Designing a minibinder against a Streptomyces GNAT acetyltransferase

The target is a GNAT family N-acetyltransferase from Streptomyces. Its sequence, which may cover just one domain, is: MGMSVIVAAAQESDAEQIFRLQYLCFQSEAERYGNYRIEALVEPLDSVRASVGRDCVFVARLGDEVVGAVTGRVGEDGTARIGKLCVHPRLQRHGLGARLLLAVERALTTERGASLLRLHTGHRSDLNLRLYRRAGYAAVGDTTVDGVQQIVLEKAAPTGQEYAASA

The site is a patch of helices and loops where aromatic and aliphatic side chains lie among charged ones. A 71-residue minibinder meets it mainly through its fourth helix.

Starting design: DLEFLKKETEDALIKFISGSIDFKELKKFLKYLKENGFSFESFEEVVNKKFKSGDKDLNFALKMFYDIYYD

A structure prediction model produced all the structures and binding outcomes described here, and none was measured. Each candidate makes one substitution in the running best, which at first is the starting design.

1. Binder Y66, on helix 4, lies against target F19 and R20. What does Y66→W do? The candidate ranks worse, so tyrosine stays. The model cannot place the variant reliably, which leaves its contacts unknown, but the larger indole may fit poorly where the phenol ring sat.

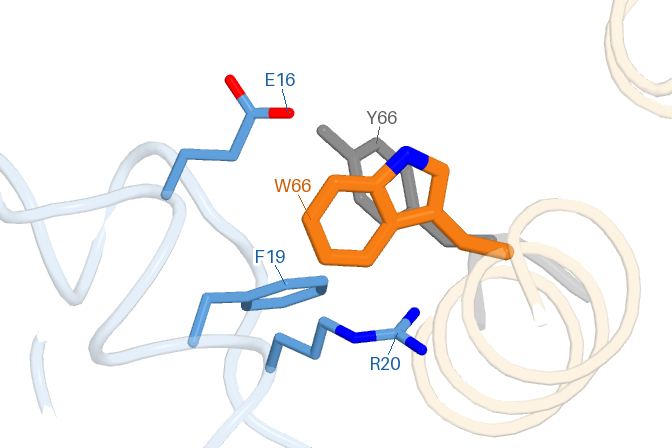
Y66→W near target E16, F19 and R20, with the old side chain in gray, the new one in orange and target residues in blue. Here and below, any dashes link polar atoms that lie close in one sampled model; the text goes by what most predictions agree on, which may be fewer bonds.

2. Binder F60, also on helix 4, rests on target Y36 and L41. How does F60→L fare? It is predicted to be neutral, and the running best keeps F60. Leucine touches the same two residues, suggesting that an aromatic ring is not essential here. Elsewhere, binder F23 gains contact with target Y23, and binder K63 trades its hydrogen bond to target Q22 for bonds to the backbone of target L41 and E43. Binder N59 loses its hold on target V42, so gains and losses may cancel.

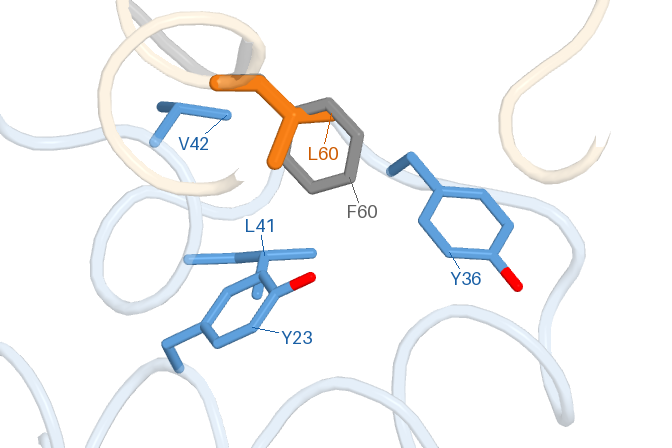
F60→L with target Y23, Y36, L41 and V42.

3. On helix 4, binder D57 forms a salt bridge with target R37. What follows from D57→G? Predicted affinity falls, and the substitution is dropped. No dependable bound arrangement emerges. Glycine has no carboxylate to pair with the arginine, and its flexibility may also loosen the helix.

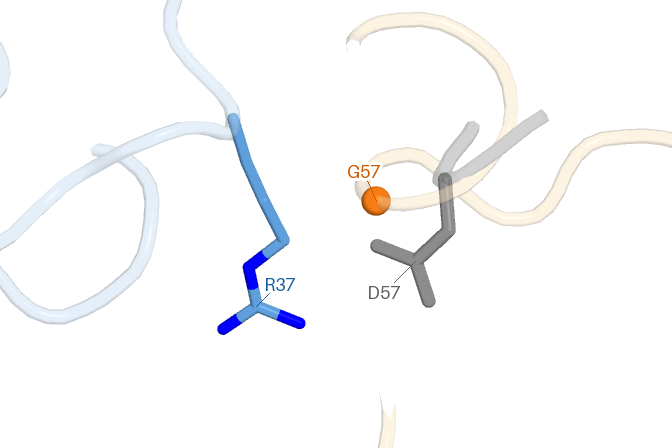
D57→G with target R37.

4. Binder D67, late in helix 4, makes a salt bridge and a backbone hydrogen bond with target R20, and leans on target Y23. How does D67→Q compare? The modelled interaction gets weaker, and the running best is unchanged. Glutamine is longer than aspartate and uncharged, though still polar. With the variant's placement uncertain, the contacts cannot say which property matters.

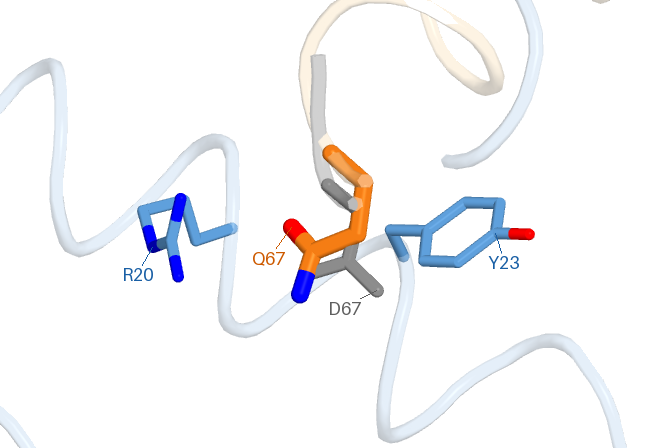
D67→Q with target R20 and Y23.

5. From the middle of helix 4, binder K63 lies along target F19, Y23 and L41, and hydrogen bonds to target Q22 and the backbone of target A40. What is the effect of K63→E? It is predicted to be deleterious, so lysine remains. The model finds no convincing complex. Lysine probably suits this spot because its carbon chain covers hydrophobic surface while its amine donates hydrogen bonds. Glutamate is shorter, oppositely charged and unable to donate those bonds.

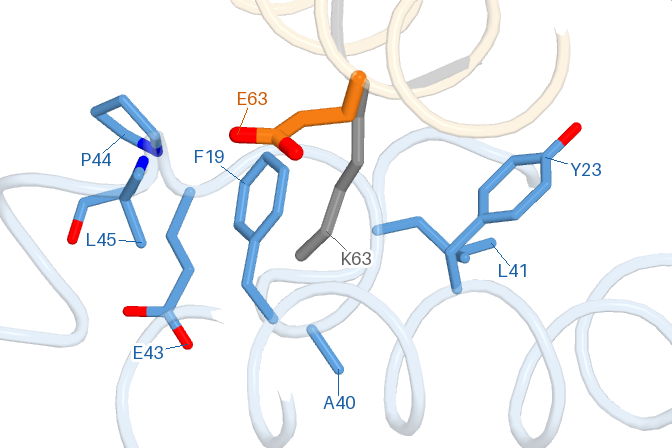
K63→E, laid onto the earlier design's pose, with target F19, Y23, A40, L41, E43, P44 and L45.

6. What happens when F60→M puts a flexible chain in place of the binder ring that touches target Y36 and L41? This candidate ranks worse and is set aside. Its contacts cannot be read with confidence. Since leucine is tolerated, hydrophobicity alone seems insufficient, and a ring or branched side chain may present a better-defined shape than methionine does.

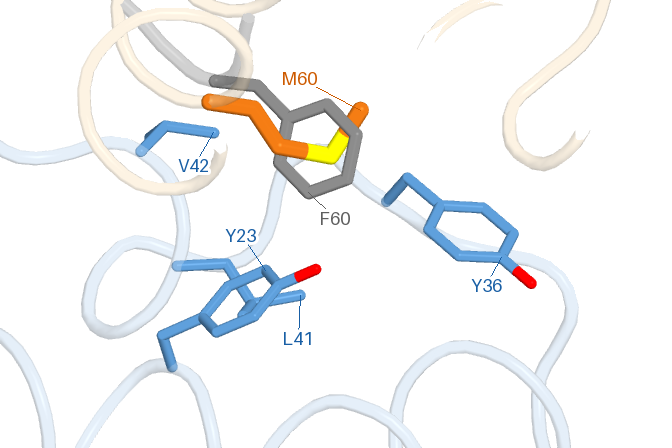
F60→M with target Y23, Y36, L41 and V42.

7. The ring of binder Y66 sits against target F19 and R20. Where does Y66→M leave the design? Predicted affinity falls, and Y66 is retained. The model does not settle on how this variant docks. Methionine offers neither a flat ring nor a hydroxyl, and taken with the tryptophan result, this suggests a need more specific than hydrophobic bulk.

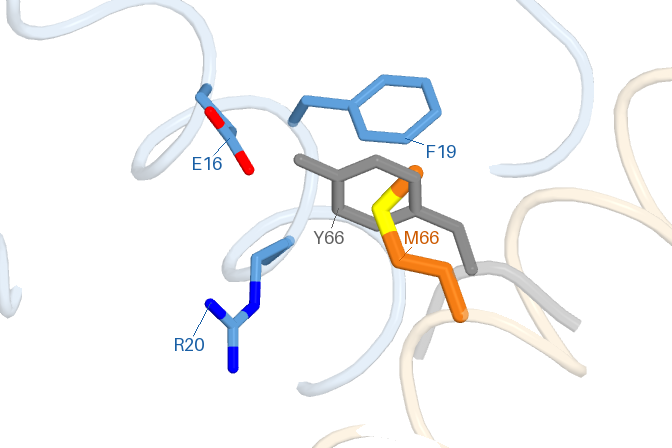
Y66→M with target E16, F19 and R20.

8. Binder D57 pairs with target R37, and D57→E keeps the charge while adding a methylene. How does it rank? It ranks worse, so aspartate stays. There is no trustworthy structure in which to check the salt bridge. As both glycine and glutamate lose ground, the position probably depends on a negative charge held at aspartate's shorter reach.

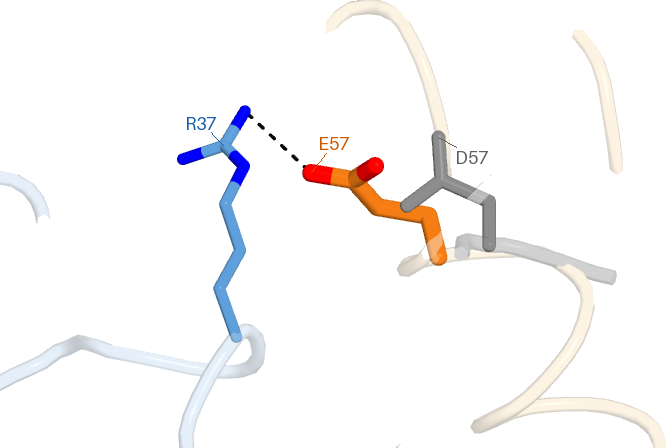
D57→E with target R37.

9. What comes of D67→I, which puts a branched hydrocarbon where the binder's aspartate bonds to target R20 and touches target Y23? The substitution is predicted to be harmless, but brings no clear gain and is not carried forward. Isoleucine nestles against target F19, R20 and Y23 without the polar bonds. The hydrogen bonds from binder N59 to target V42 and from binder K63 to target Q22 disappear, as does the contact of binder Y66 with target R20. Nonpolar packing may offset these losses, which the polar glutamine perhaps cannot do.

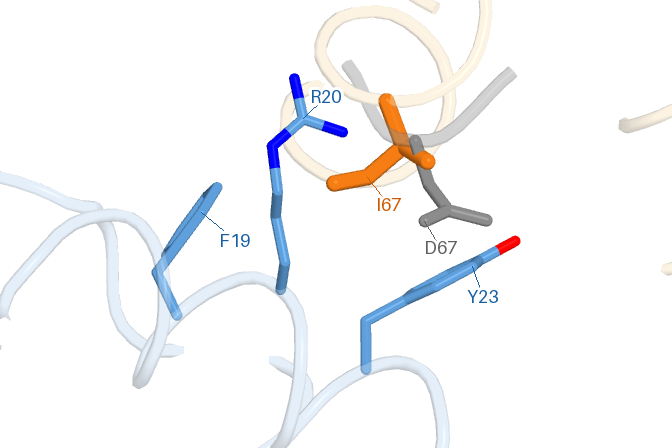
D67→I with target F19, R20 and Y23.

10. Binder D71, the last residue of the chain, lies beyond helix 4 and only grazes target R20. Does D71→I matter? It is predicted to be harmful and is discarded. The variant has no reliable docking, and the faint original contact does little to explain the result. An exposed chain end may simply suit a polar residue better than a greasy one.

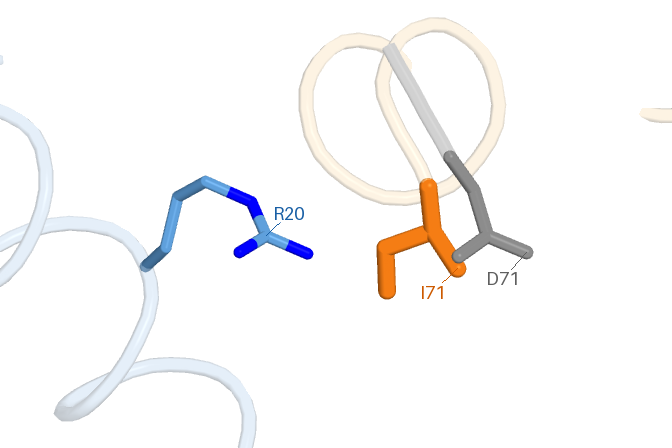
D71→I with target R20.

11. How does the design respond to Y66→I, which replaces the binder ring beside target F19 and R20 with a compact, branched side chain? The modelled interaction gets weaker, and tyrosine again stays. The new contacts are uncertain. A larger aromatic, a flexible chain and a branched chain all rank below tyrosine, pointing to its particular shape, its hydroxyl or both.

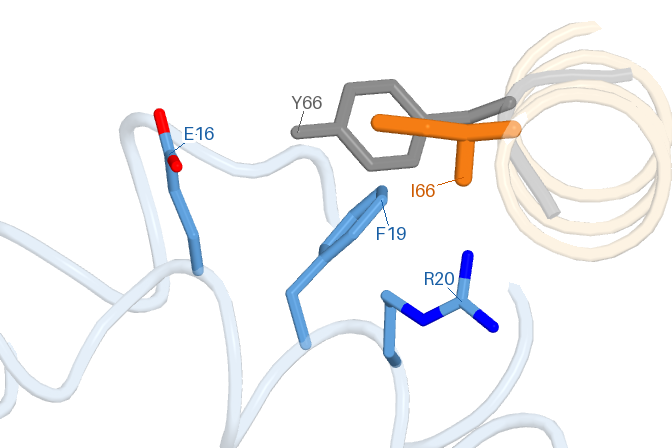
Y66→I with target E16, F19 and R20.

12. Binder N59, on helix 4, touches target V42 and hydrogen bonds to its backbone. What does N59→S bring? Predicted affinity falls, leaving asparagine in place. The model is unsure where this variant sits. Serine can form hydrogen bonds too, but it may be too short to reach the target loop or cover the valine.

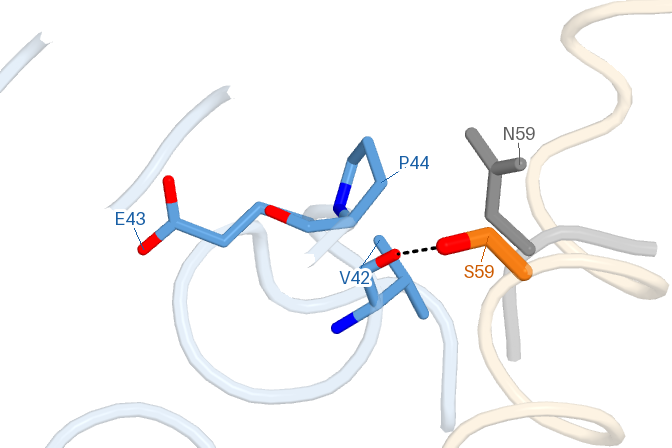
N59→S with target V42, E43 and P44.

13. Binder F23 reaches from helix 2 to touch target Y36. What is the result of F23→H? The candidate ranks far better and becomes the running best. Histidine keeps the packing against target Y36 and adds a hydrogen bond to it, while binder K63 gains a hydrogen bond to the backbone of target E43. The likely advantage is that imidazole combines a flat face with polar nitrogens, and a directional bond from a second helix could help fix the binder's orientation.

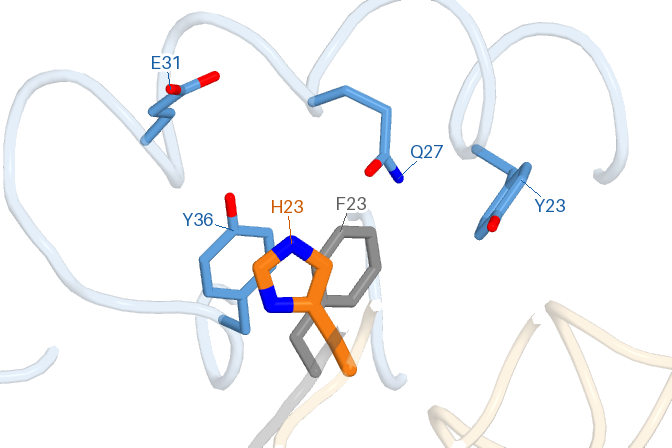
F23→H with target Y23, Q27, E31 and Y36.

14. In the running best, which now carries H23, binder M64 on helix 4 presses against target Y23. How does M64→F fare? It ranks far worse, and methionine is kept. The model gives no credible placement for the variant. Although two aromatic rings can pack well, this space may need a slender side chain that bends around the target's tyrosine, and a rigid phenyl ring could crowd it.

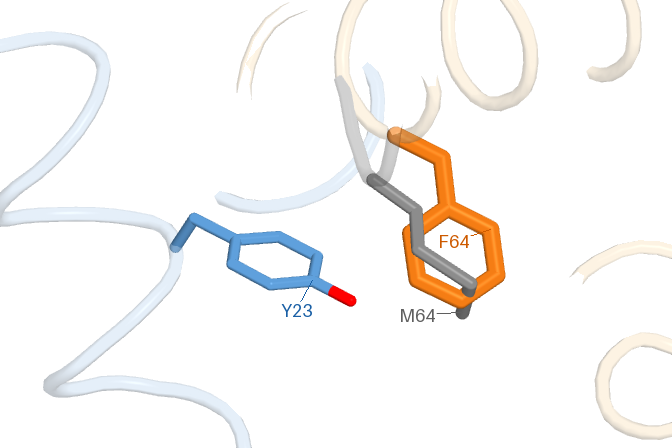
M64→F with target Y23.

15. Binder D67 still has its salt bridge and backbone hydrogen bond to target R20, and its contact with target Y23. What happens with D67→A? Predicted affinity rises sharply, and A67 joins H23 in the running best. Alanine keeps only the contact with target Y23, and binder Y66 loses a contact with target L45, so the contacts alone do not explain the gain. Alanine favors helices and may avoid the cost of partly burying a polar group. That reading fits glutamine, which is polar, and isoleucine, which is nonpolar but bulkier and less suited to a helix, although both are tested without H23.

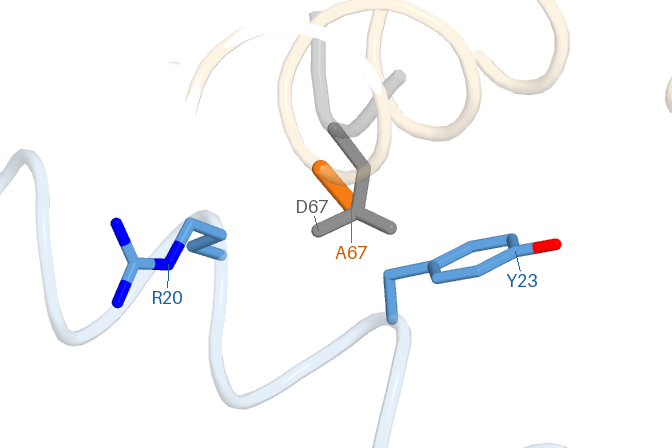
D67→A with target R20 and Y23.

16. Binder D71 now makes no lasting contact with the target. What does D71→Q change? It is predicted to be neutral, and the running best keeps aspartate. Glutamine likewise finds no regular partner on the target. The side chain's charge therefore seems unimportant here, while the isoleucine result on the earlier design suggests that polarity may still count.

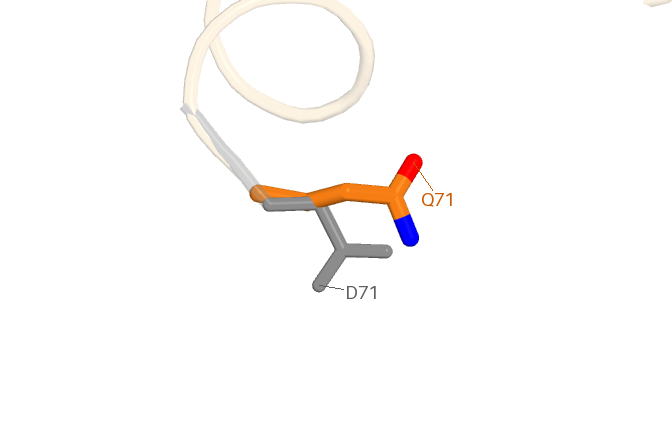
D71→Q, with no target residue near enough to be drawn.

17. At the end of helix 4, binder Y70 shares a backbone hydrogen bond with target R20. How does Y70→E turn out? The modelled interaction gets weaker, so tyrosine is retained. Glutamate only brushes the arginine, with the hydrogen bond gone and no salt bridge in its place. Tyrosine may help hold the end of the helix in position, and an opposite charge nearby evidently does not guarantee a pairing.

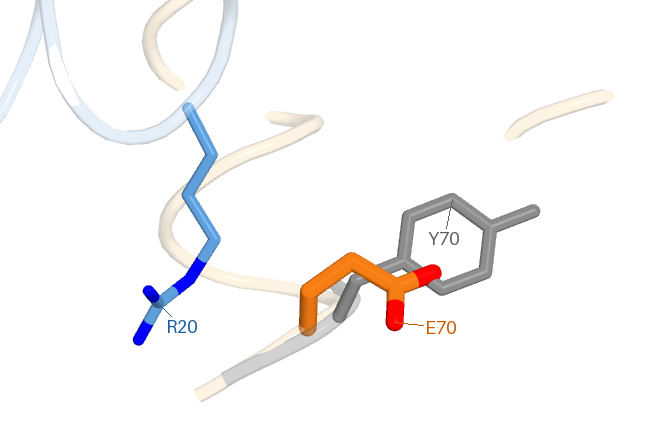
Y70→E with target R20.

The best design overall is candidate 15, which carries F23→H + D67→A. It ranks far better than the starting design, and its interface is predicted with confidence.

Final design: DLEFLKKETEDALIKFISGSIDHKELKKFLKYLKENGFSFESFEEVVNKKFKSGDKDLNFALKMFYAIYYD

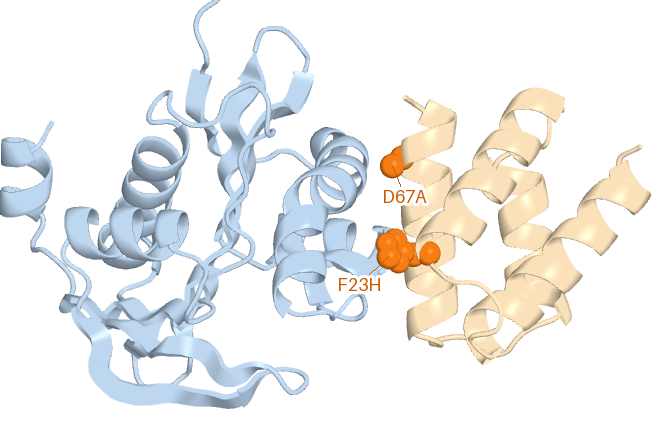
The whole final complex, with the target in pale blue, the binder in pale orange and the side chains changed by F23→H + D67→A as orange spheres.

The predictions favor a binder that lays one helix across target F19, Y23, Y36 and L41, with side chains of closely matched shape. At its center, binder K63 supplies a long carbon chain for packing and an amine for hydrogen bonds to target Q22 and the backbone of target A40 and E43. Binder position 60 accepts phenylalanine or leucine. Against target Y23, the binder does best with flexible methionine at 64 and small, nonpolar alanine at 67, even at the cost of a salt bridge. Binder position 66 favors tyrosine, which in the final model lies against target E16, F19 and R20 and hydrogen bonds to that glutamate.

Around this core, the predictions favor well-placed polar contacts. Histidine at binder position 23 both packs and hydrogen bonds with target Y36. Binder D57 pairs with target R37, and binder N59 reaches the backbone of target V42, while binder K56, which is never varied, rests on both of those target residues. Binder Y70 maintains a backbone hydrogen bond with target R20, and binder position 71 accepts either aspartate or glutamine.

The binder changes to avoid, by these predictions, are phenylalanine at 64 above all, along with charge reversal at 63, methionine at 60, glutamine at 67, and tryptophan, methionine or isoleucine at 66. At the edges, they disfavor removing or lengthening the acid at 57, shortening the side chain at 59, and placing glutamate at 70 or isoleucine at 71.